The binder covers a surface of helices and loops on an Rrf2 family transcriptional regulator from Bacilli. The site joins residues near the target's N terminus with a short loop and the helices on either side of it.

Target sequence: MKFSNAFIQSIAIVVMLAELPKDIQLKSYEISSKMGVSHSYLQKIAKKLKDANIIDSEASKNGGYSLSKAPNEISFLDLFVAIETNDSFVKKGNYEIIHNMFDSKELILEYGELSRSILQKAEINFKNTLSHHLISEVIPKDKNGNYLKINWKDH

Starting minibinder, 87 residues: SIFDTLSDEALDDLFEEFAQHVQALRRLAKKASKAEVRAAFAEVRKIMIARARQIFEDNGLELTDDILNEFKNILDEDLGIILDEMN

A model of the two together, with the target as the first chain:
């Protein structure tokens, strides 16, 4: 099991945009170049982030991408849902196959759903962990608590 | 479009492989000529087209001429970006 590369790239995009000085935006090719990924694939990820209201885009000559929310308003769960969907991955499994391992209705009622219940707890804990951590936690800060800024356009 | 035709898992696999080649090409671009970068990209292009054909076949999907040309343009756009950065 692994996190998708799309999800990891979404974190990188949001971190990079959080480090921008005020009123500076990055074009998609500026982001994809620094990340070392395909420009068109980056645009697909950016579209998912835009559709989830995590980033904004402006199409003007001097436009580009910027955050639509402050870094302390973006959870890791917000990114995960934007990229991976909000669908329960436990719900998608075929648990009826486990019920077939018990030879009575009483055993199926008592034991048949226990595995699914354990996996559902794991999924809930996973999503709860992501929901309790904000992008602001992974942005460097100066001695006054302000986000350190990097003018990526000059790099 | 290729992005509407392939599943998210197939797209992730395809473009992860391409990203590894792009990163290698960018490292080459720091020390090589544009001609050397173009030559290296020509091999990457062949590899990535073959990979796309394999992924479509493995998923029971038809790789139409329209989708193939779209993918070629995606690949060629990234070469253009790398070459522009070398100026």
């Amino acid at each position: 099991m692994k996190f998708s590369n799309a999800f990891i790239q979404s974190i990188a995009i949001v971190v990079m945009l959080a480090e921008l000085p005020k009123d500076i935006q990055l074009k998609s090719y500026e982001i994809s170049s620094k990340m070392g990924v395909s420009h068109s694939y980056l645009q697909k990820i950016a579209k998912k982030l835009k559709d989830a209201n995590i980033i904004d885009s402006e199409a003007s000559k001097n436009g580009g991408y910027s955050l639509s929310k402050a870094p302390n308003e973006i959870s890791f769960l917000d990114l995960f849902v934007a990229i991976e969907t909000n669908d329960s991955f436990v719900k998608k499994g075929n648990y009826e196959i486990i019920h077939n391992m018990f030879d009575s209705k009483e055993l199926i009622l008592e034991y048949g759903e226990l595995s699914r219940s354990i996996l559902q707890k794991a999924e809930i804990n996973f999503k709860n962990t992501l929901s309790h951590h904000l992008i602001s936690e992974v942005i460097p800060k100066d001695k006054n608590g302000n986000y350190l800024k990097i003018n990526w356009k000059d790099h | 479009s290729i992005f509407d035709t392939l599943s998210d898992e197939a797209l992730d696999d395809l473009f992860e492989e391409f990203a590894q080649h792009v990163q290698a090409l960018r490292r080459l671009a720091k020390k090589a000529s544009k001609a050397e970068v173009r030559a290296a990209f020509a091999e990457v292009r062949k590899i990535m087209i073959a990979r796309a054909r394999q992924i479509f076949e493995d998923n029971g999907l038809e790789l139409t001429d329209d989708i193939l040309n779209e993918f070629k343009n995606i690949l060629d756009e990234d070469l253009g970006i790398i070459l522009d950065e070398m100026n």

All structures and binding outcomes described here are computed rather than measured.

In the starting design, binder helix 1 runs from target K48 and Y41, past N5, to the G36–S38 loop and S33. Binder helix 3 lies against target S38, H39 and S40, and binder F3 reaches the site from a loop. Each variant is made from the baseline, the best design up to that point, and is compared with it.

The first variant is Q23R. Binder Q23, in helix 1, rests against target G36 and hydrogen bonds to its backbone. Predicted binding is improved, and R23 enters the baseline. Arginine makes the same contacts as glutamine, so these do not explain the gain, although both side chains are well suited to donating a hydrogen bond to exposed loop backbone.

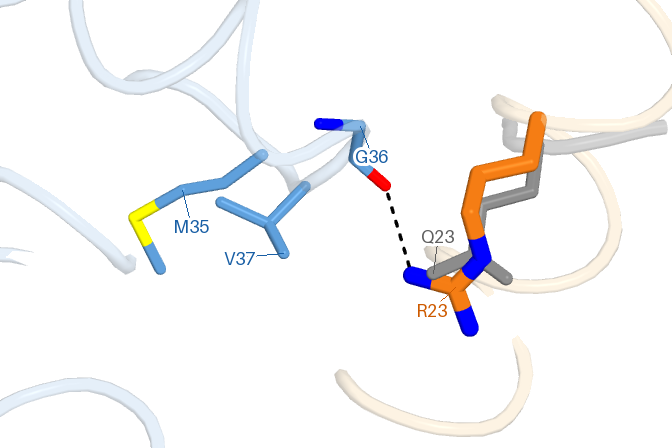
Q23R beside target M35, G36 and V37, with the old side chain in gray, the new one in orange and target residues in blue. Here and below, any dashes link polar atoms that lie close in one sampled model; a bond that most other predictions lack is treated as absent in the text.

In D4E+L11D+I55T, only L11 of helix 1 has a steady partner beforehand, target K44; D4 lies in a loop and I55 in helix 2. Computed binding goes up, and all three replacements are kept. D11 forms a salt bridge with K44, while E4 and T55 make no lasting target contact. Pairing a carboxylate with the lysine is a plausible reason, but its contribution is not isolated, and binder F15 also loses contact with target S38.

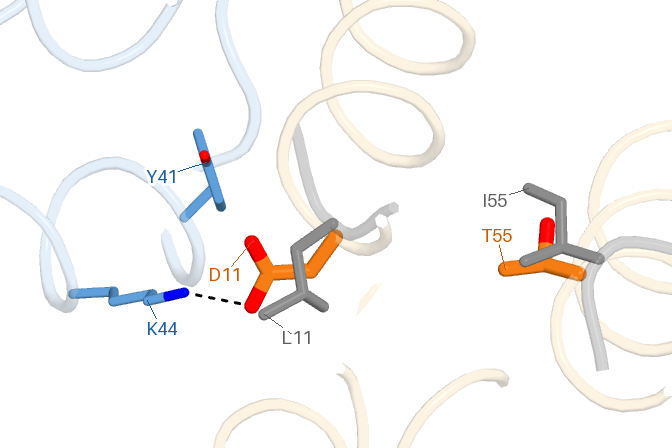
L11D and I55T, shown with target Y41 and K44.

D13E+F15W+E85R alters the salt bridge from binder D13 to target K2, the packing of F15 against target Y41, and the hydrogen bond from E85, in helix 3, to target S33. The variant is far inferior by the score. W15 still meets Y41 and R85 hydrogen bonds to target Y29, but E13 loses K2. Elsewhere, binder F3 leaves target S40 and Y41, and binder D8 loses a salt bridge to K44 and approaches the like-charged target E84. These scattered changes suggest a shifted binder, for which the new contacts do not compensate.

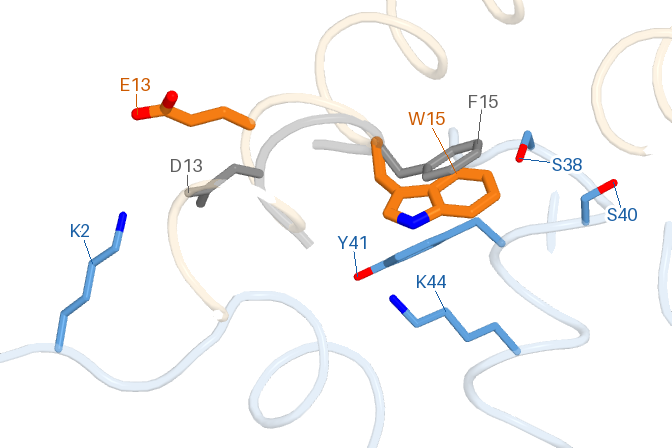
F15W and D13E, with target K2, S38, S40, Y41 and K44.

R23A+E77Y involves both contacting helices. Binder R23 bonds to the backbone of target G36, and E77 hydrogen bonds to target H39 and S40. The predicted effect is strongly negative, and the binder can no longer be placed reliably. Alanine has no side-chain donor and tyrosine is a bulky, neutral substitute for a carboxylate, so either replacement could be responsible.

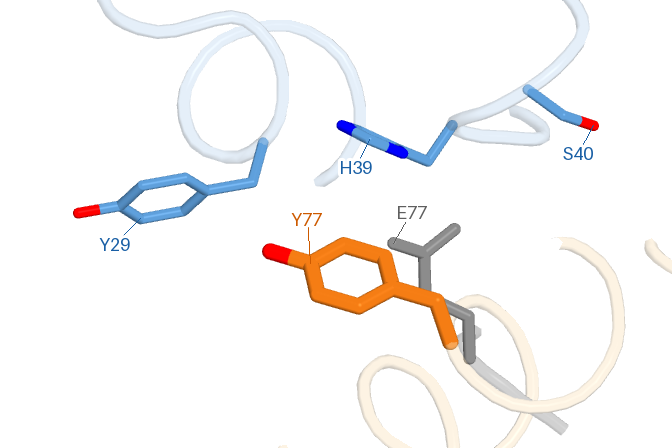
E77Y near target Y29, H39 and S40.

D11L+F18Y+I81M replaces the aspartate paired with target K44, a helix 1 phenylalanine lying against target S38, and a helix 3 isoleucine touching target H39. Predicted binding is essentially unchanged, so the baseline stays. L11 packs against K44, Y18 keeps S38, and M81 reaches target Y29 as well as H39. Added packing may offset the loss of the salt bridge and of the hydrogen bond from binder D12 to target Y41.

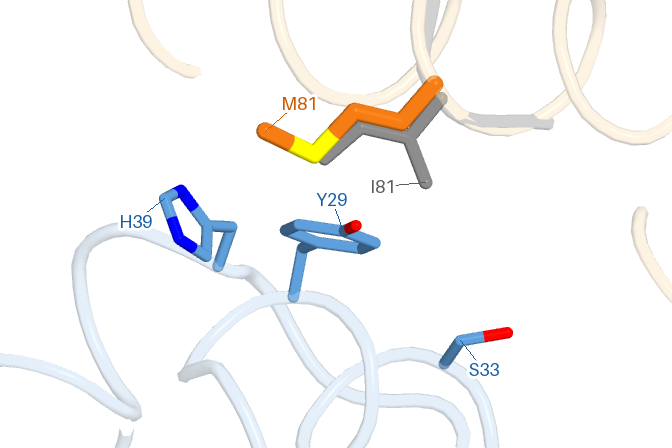
I81M with target Y29, S33 and H39.

The single replacement F15K puts lysine where a helix 1 phenyl ring meets target Y41. The modelled interaction gets much weaker, with no dependable arrangement of the two chains. A flexible cation probably cannot reproduce the packing of one ring against another, and it may also be unwelcome near target K44.

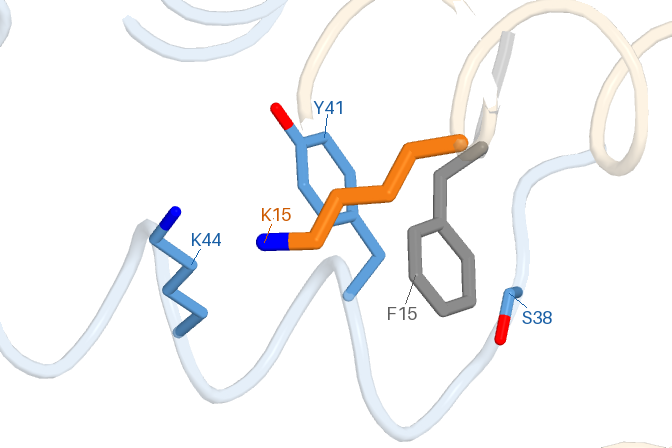
F15K superimposed on the baseline pose, with target S38, Y41 and K44.

F15Y+V22A+R26L follows the contact face of helix 1, where F15 meets target Y41, V22 only grazes target G36 and V37, and R26 hydrogen bonds to and lies against target S33. Computed binding goes down sharply, and the complex is too uncertain for new contacts to be assigned. Leucine cannot keep the hydrogen bond, alanine offers less surface to the loop, and tyrosine adds a hydroxyl to a packing site. These possible costs cannot be separated.

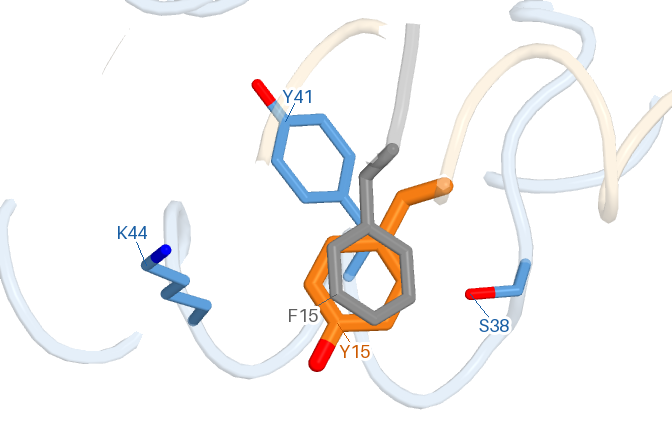
F15Y alongside target S38, Y41 and K44.

A19R exchanges the helix 1 alanine that sits against target V37 for arginine. Predicted binding is greatly reduced, and no trustworthy placement emerges. The helix probably passes close enough to the loop here that a methyl group fits, whereas a long, charged side chain would crowd the valine and its neighbours.

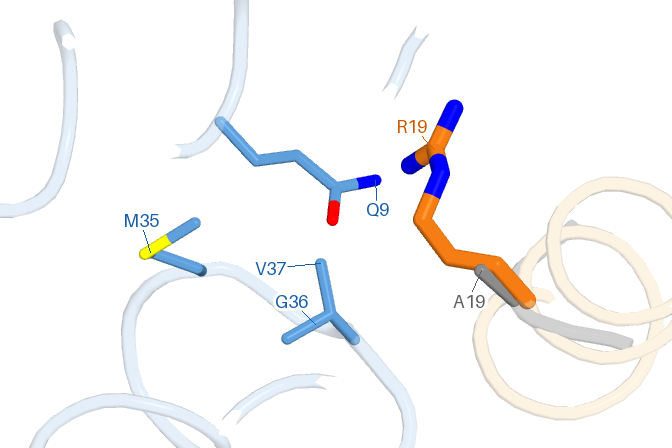
A19R with target Q9, M35, G36 and V37.

D12G+D13Y+F15T changes a cluster in helix 1. Binder D12 hydrogen bonds to the backbone of target N5 and A6 and to the side chains of N5 and Y41; D13 pairs with target K2, and F15 touches Y41. By the score, this variant is far inferior, and its binding geometry is unresolved. Removing the polar network, the charge pair and the ring together is a likely cause, and glycine may also loosen the helix.

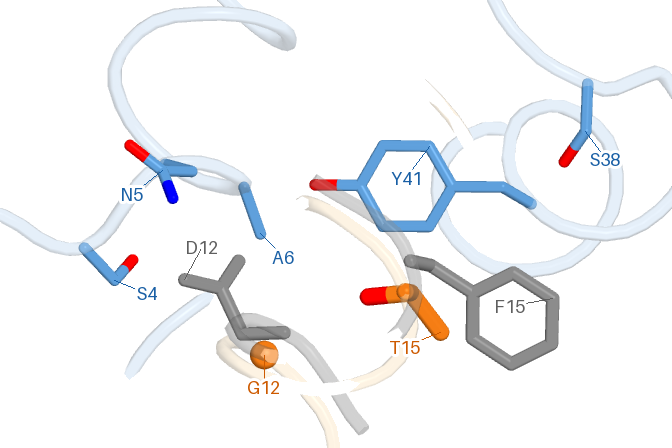
D12G and F15T, with target S4, N5, A6, S38 and Y41.

In F3V+I74Q, the residues replaced are the loop phenylalanine that covers target S40, Y41 and K44 and the helix 3 isoleucine that also touches S40. There is a large negative predicted effect, and the binder's position becomes uncertain. Valine has less reach than phenylalanine and glutamine is more polar than isoleucine, so either may erode the nonpolar cover around S40.

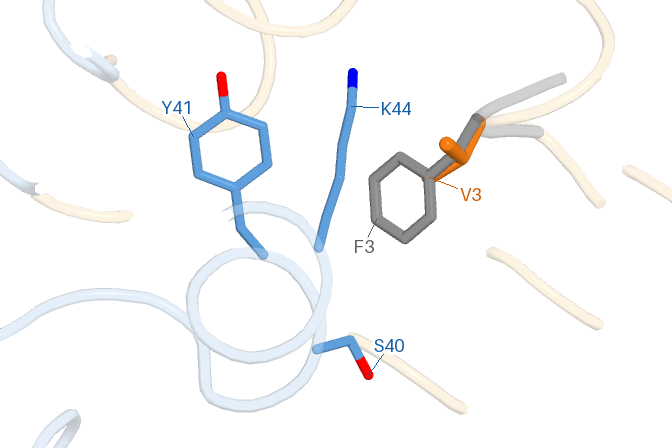
F3V overlaid on the baseline pose, beside target S40, Y41 and K44.

F3V+E16L+E77L combines the same loop replacement with leucines at binder E16, which touches target N5, and E77, which bonds to target H39 and S40. The modelled interaction becomes far weaker and yields no reliable contacts. Leucine cannot accept the hydrogen bonds that E77 makes. F3V and the removal of E77 each recur in poorly ranked variants, but neither is tested alone.

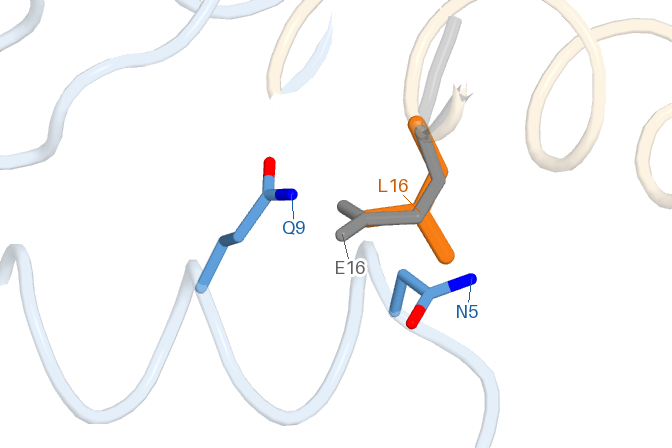
E16L laid onto the baseline pose, with target N5 and Q9.

D11P places proline at the helix 1 position that forms a salt bridge with target K44. Computed binding drops steeply, leaving no well-defined complex. Since leucine is tolerated here, the missing charge is unlikely to be the whole explanation. Proline lacks a backbone amide hydrogen and probably distorts the helix next to binder D12.

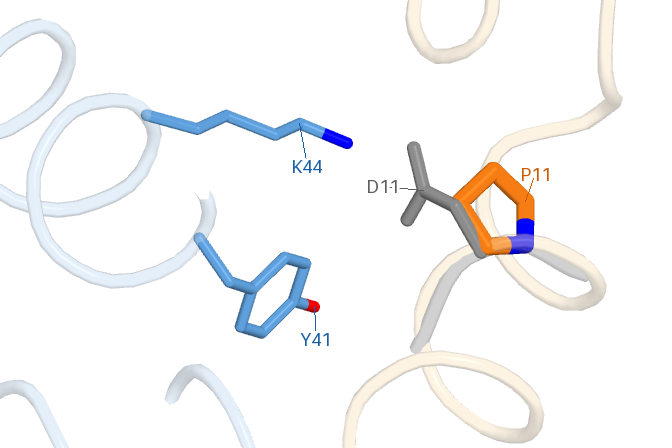
D11P superimposed on the baseline pose, near target Y41 and K44.

D11W+V22L replaces that same partner of target K44 and enlarges the binder valine that skims target G36 and V37. The variant is superior by the score and becomes the baseline. L22 packs against target S38, whereas W11 has no persistent target contact. Binder D12 takes over the salt bridge to K44 while giving up its hydrogen bonds to target N5, and binder F15 regains S38. The longer reach of leucine is a reasonable explanation, although an indirect contribution from W11 cannot be excluded.

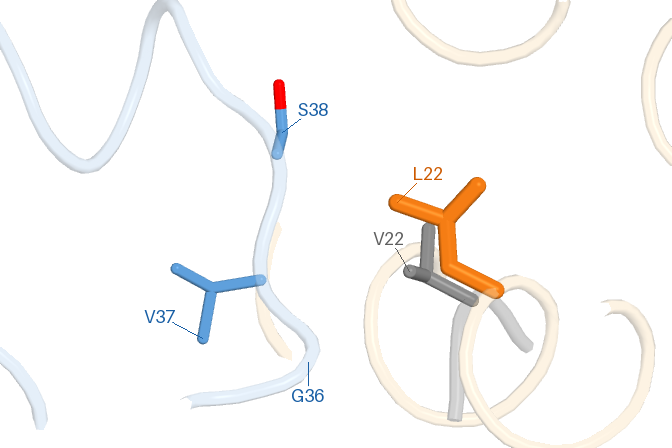
V22L beside target G36, V37 and S38.

D12N+A19M acts on binder D12, now engaged with target Y41 and K44, and on A19, which lies against target V37. Predicted binding is reduced by a wide margin. N12 keeps the hydrogen bond to Y41, but its neutral amide cannot form the salt bridge. M19 still touches V37, while binder R23 loses its bond to the target G36 backbone. The lost charge may matter, as may bulk at position 19, which would agree with the result for A19R.

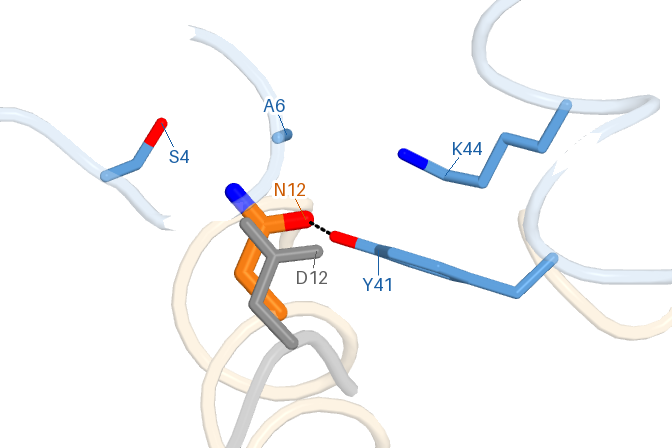
D12N with target S4, A6, Y41 and K44.

F3W+E16H+R23Q changes the loop residue that now touches target S40 and K44, the glutamate resting on target N5, and the arginine bonded to target G36. The modelled interaction gets stronger, and the three replacements are carried forward. W3 spans S40, Y41 and K44, H16 adds a hydrogen bond to N5, and Q23 preserves the G36 contacts. Binder D12 recovers its bonds to N5 and releases K44. Because arginine outranks glutamine at position 23 when compared alone, the larger ring and the added bonding to N5 are likelier sources of the gain, though neither is isolated.

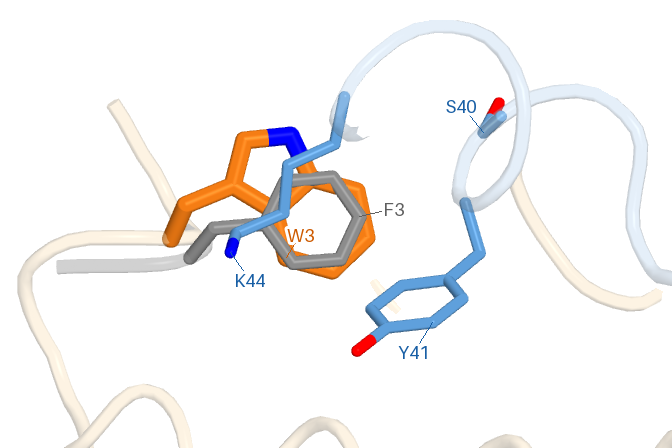
F3W with target S40, Y41 and K44.

E9D shortens a helix 1 side chain that forms a salt bridge with target K2. The predicted effect is about neutral, and E9 is retained. D9 makes no steady contact with the target, which suggests that this charge pair contributes little.

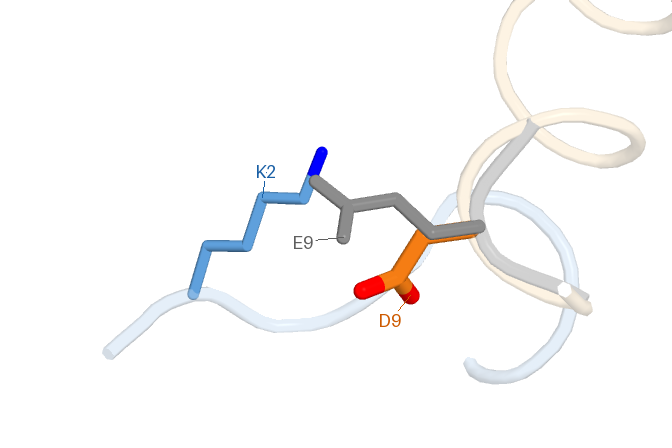
E9D and target K2.

The best design overall is the baseline established by F3W+E16H+R23Q. It differs from the start by F3W+D4E+L11W+E16H+V22L+I55T, with position 23 back at glutamine. Its predicted binding is greatly improved over the start, and its interface is modelled with confidence.

Final sequence: SIWETLSDEAWDDLFHEFAQHLQALRRLAKKASKAEVRAAFAEVRKIMIARARQTFEDNGLELTDDILNEFKNILDEDLGIILDEMN

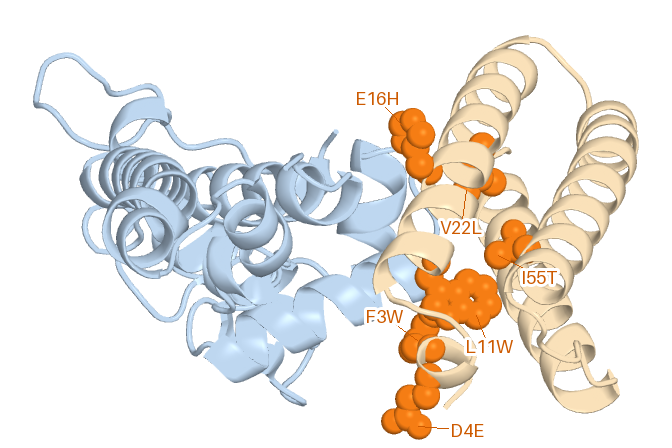
The whole final complex, with the target in pale blue, the binder in pale orange and side chains that differ from the start as orange spheres.

Against this target, the predictions favor aromatic side chains around target Y41, with tryptophan at binder position 3 and phenylalanine at 15. Beside them, they favor aspartate at 12, bonded to target N5, A6 and Y41, and a hydrogen-bonding residue such as histidine at 16. Along the target's G36–S38 loop, the preferred pattern is a ring at binder position 18, a small alanine at 19, leucine at 22 and a donor such as arginine or glutamine at 23, followed by R26 reaching target S33. On helix 3, the best design keeps E77 and D78 hydrogen bonded to the target's S38–S40 stretch, flanked by nonpolar I74 and I81, with E85 bonded to S33. Binder D8 complements target K44 and K48, whereas the salt bridges from positions 9 and 11 appear dispensable.

The clearest things to avoid, each tested alone, are lysine at 15, arginine at 19 and proline at 11. On the less direct evidence of combined replacements, the predictions also disfavor shrinking position 3, making other exchanges at 15, and removing the carboxylate at 12 or 77.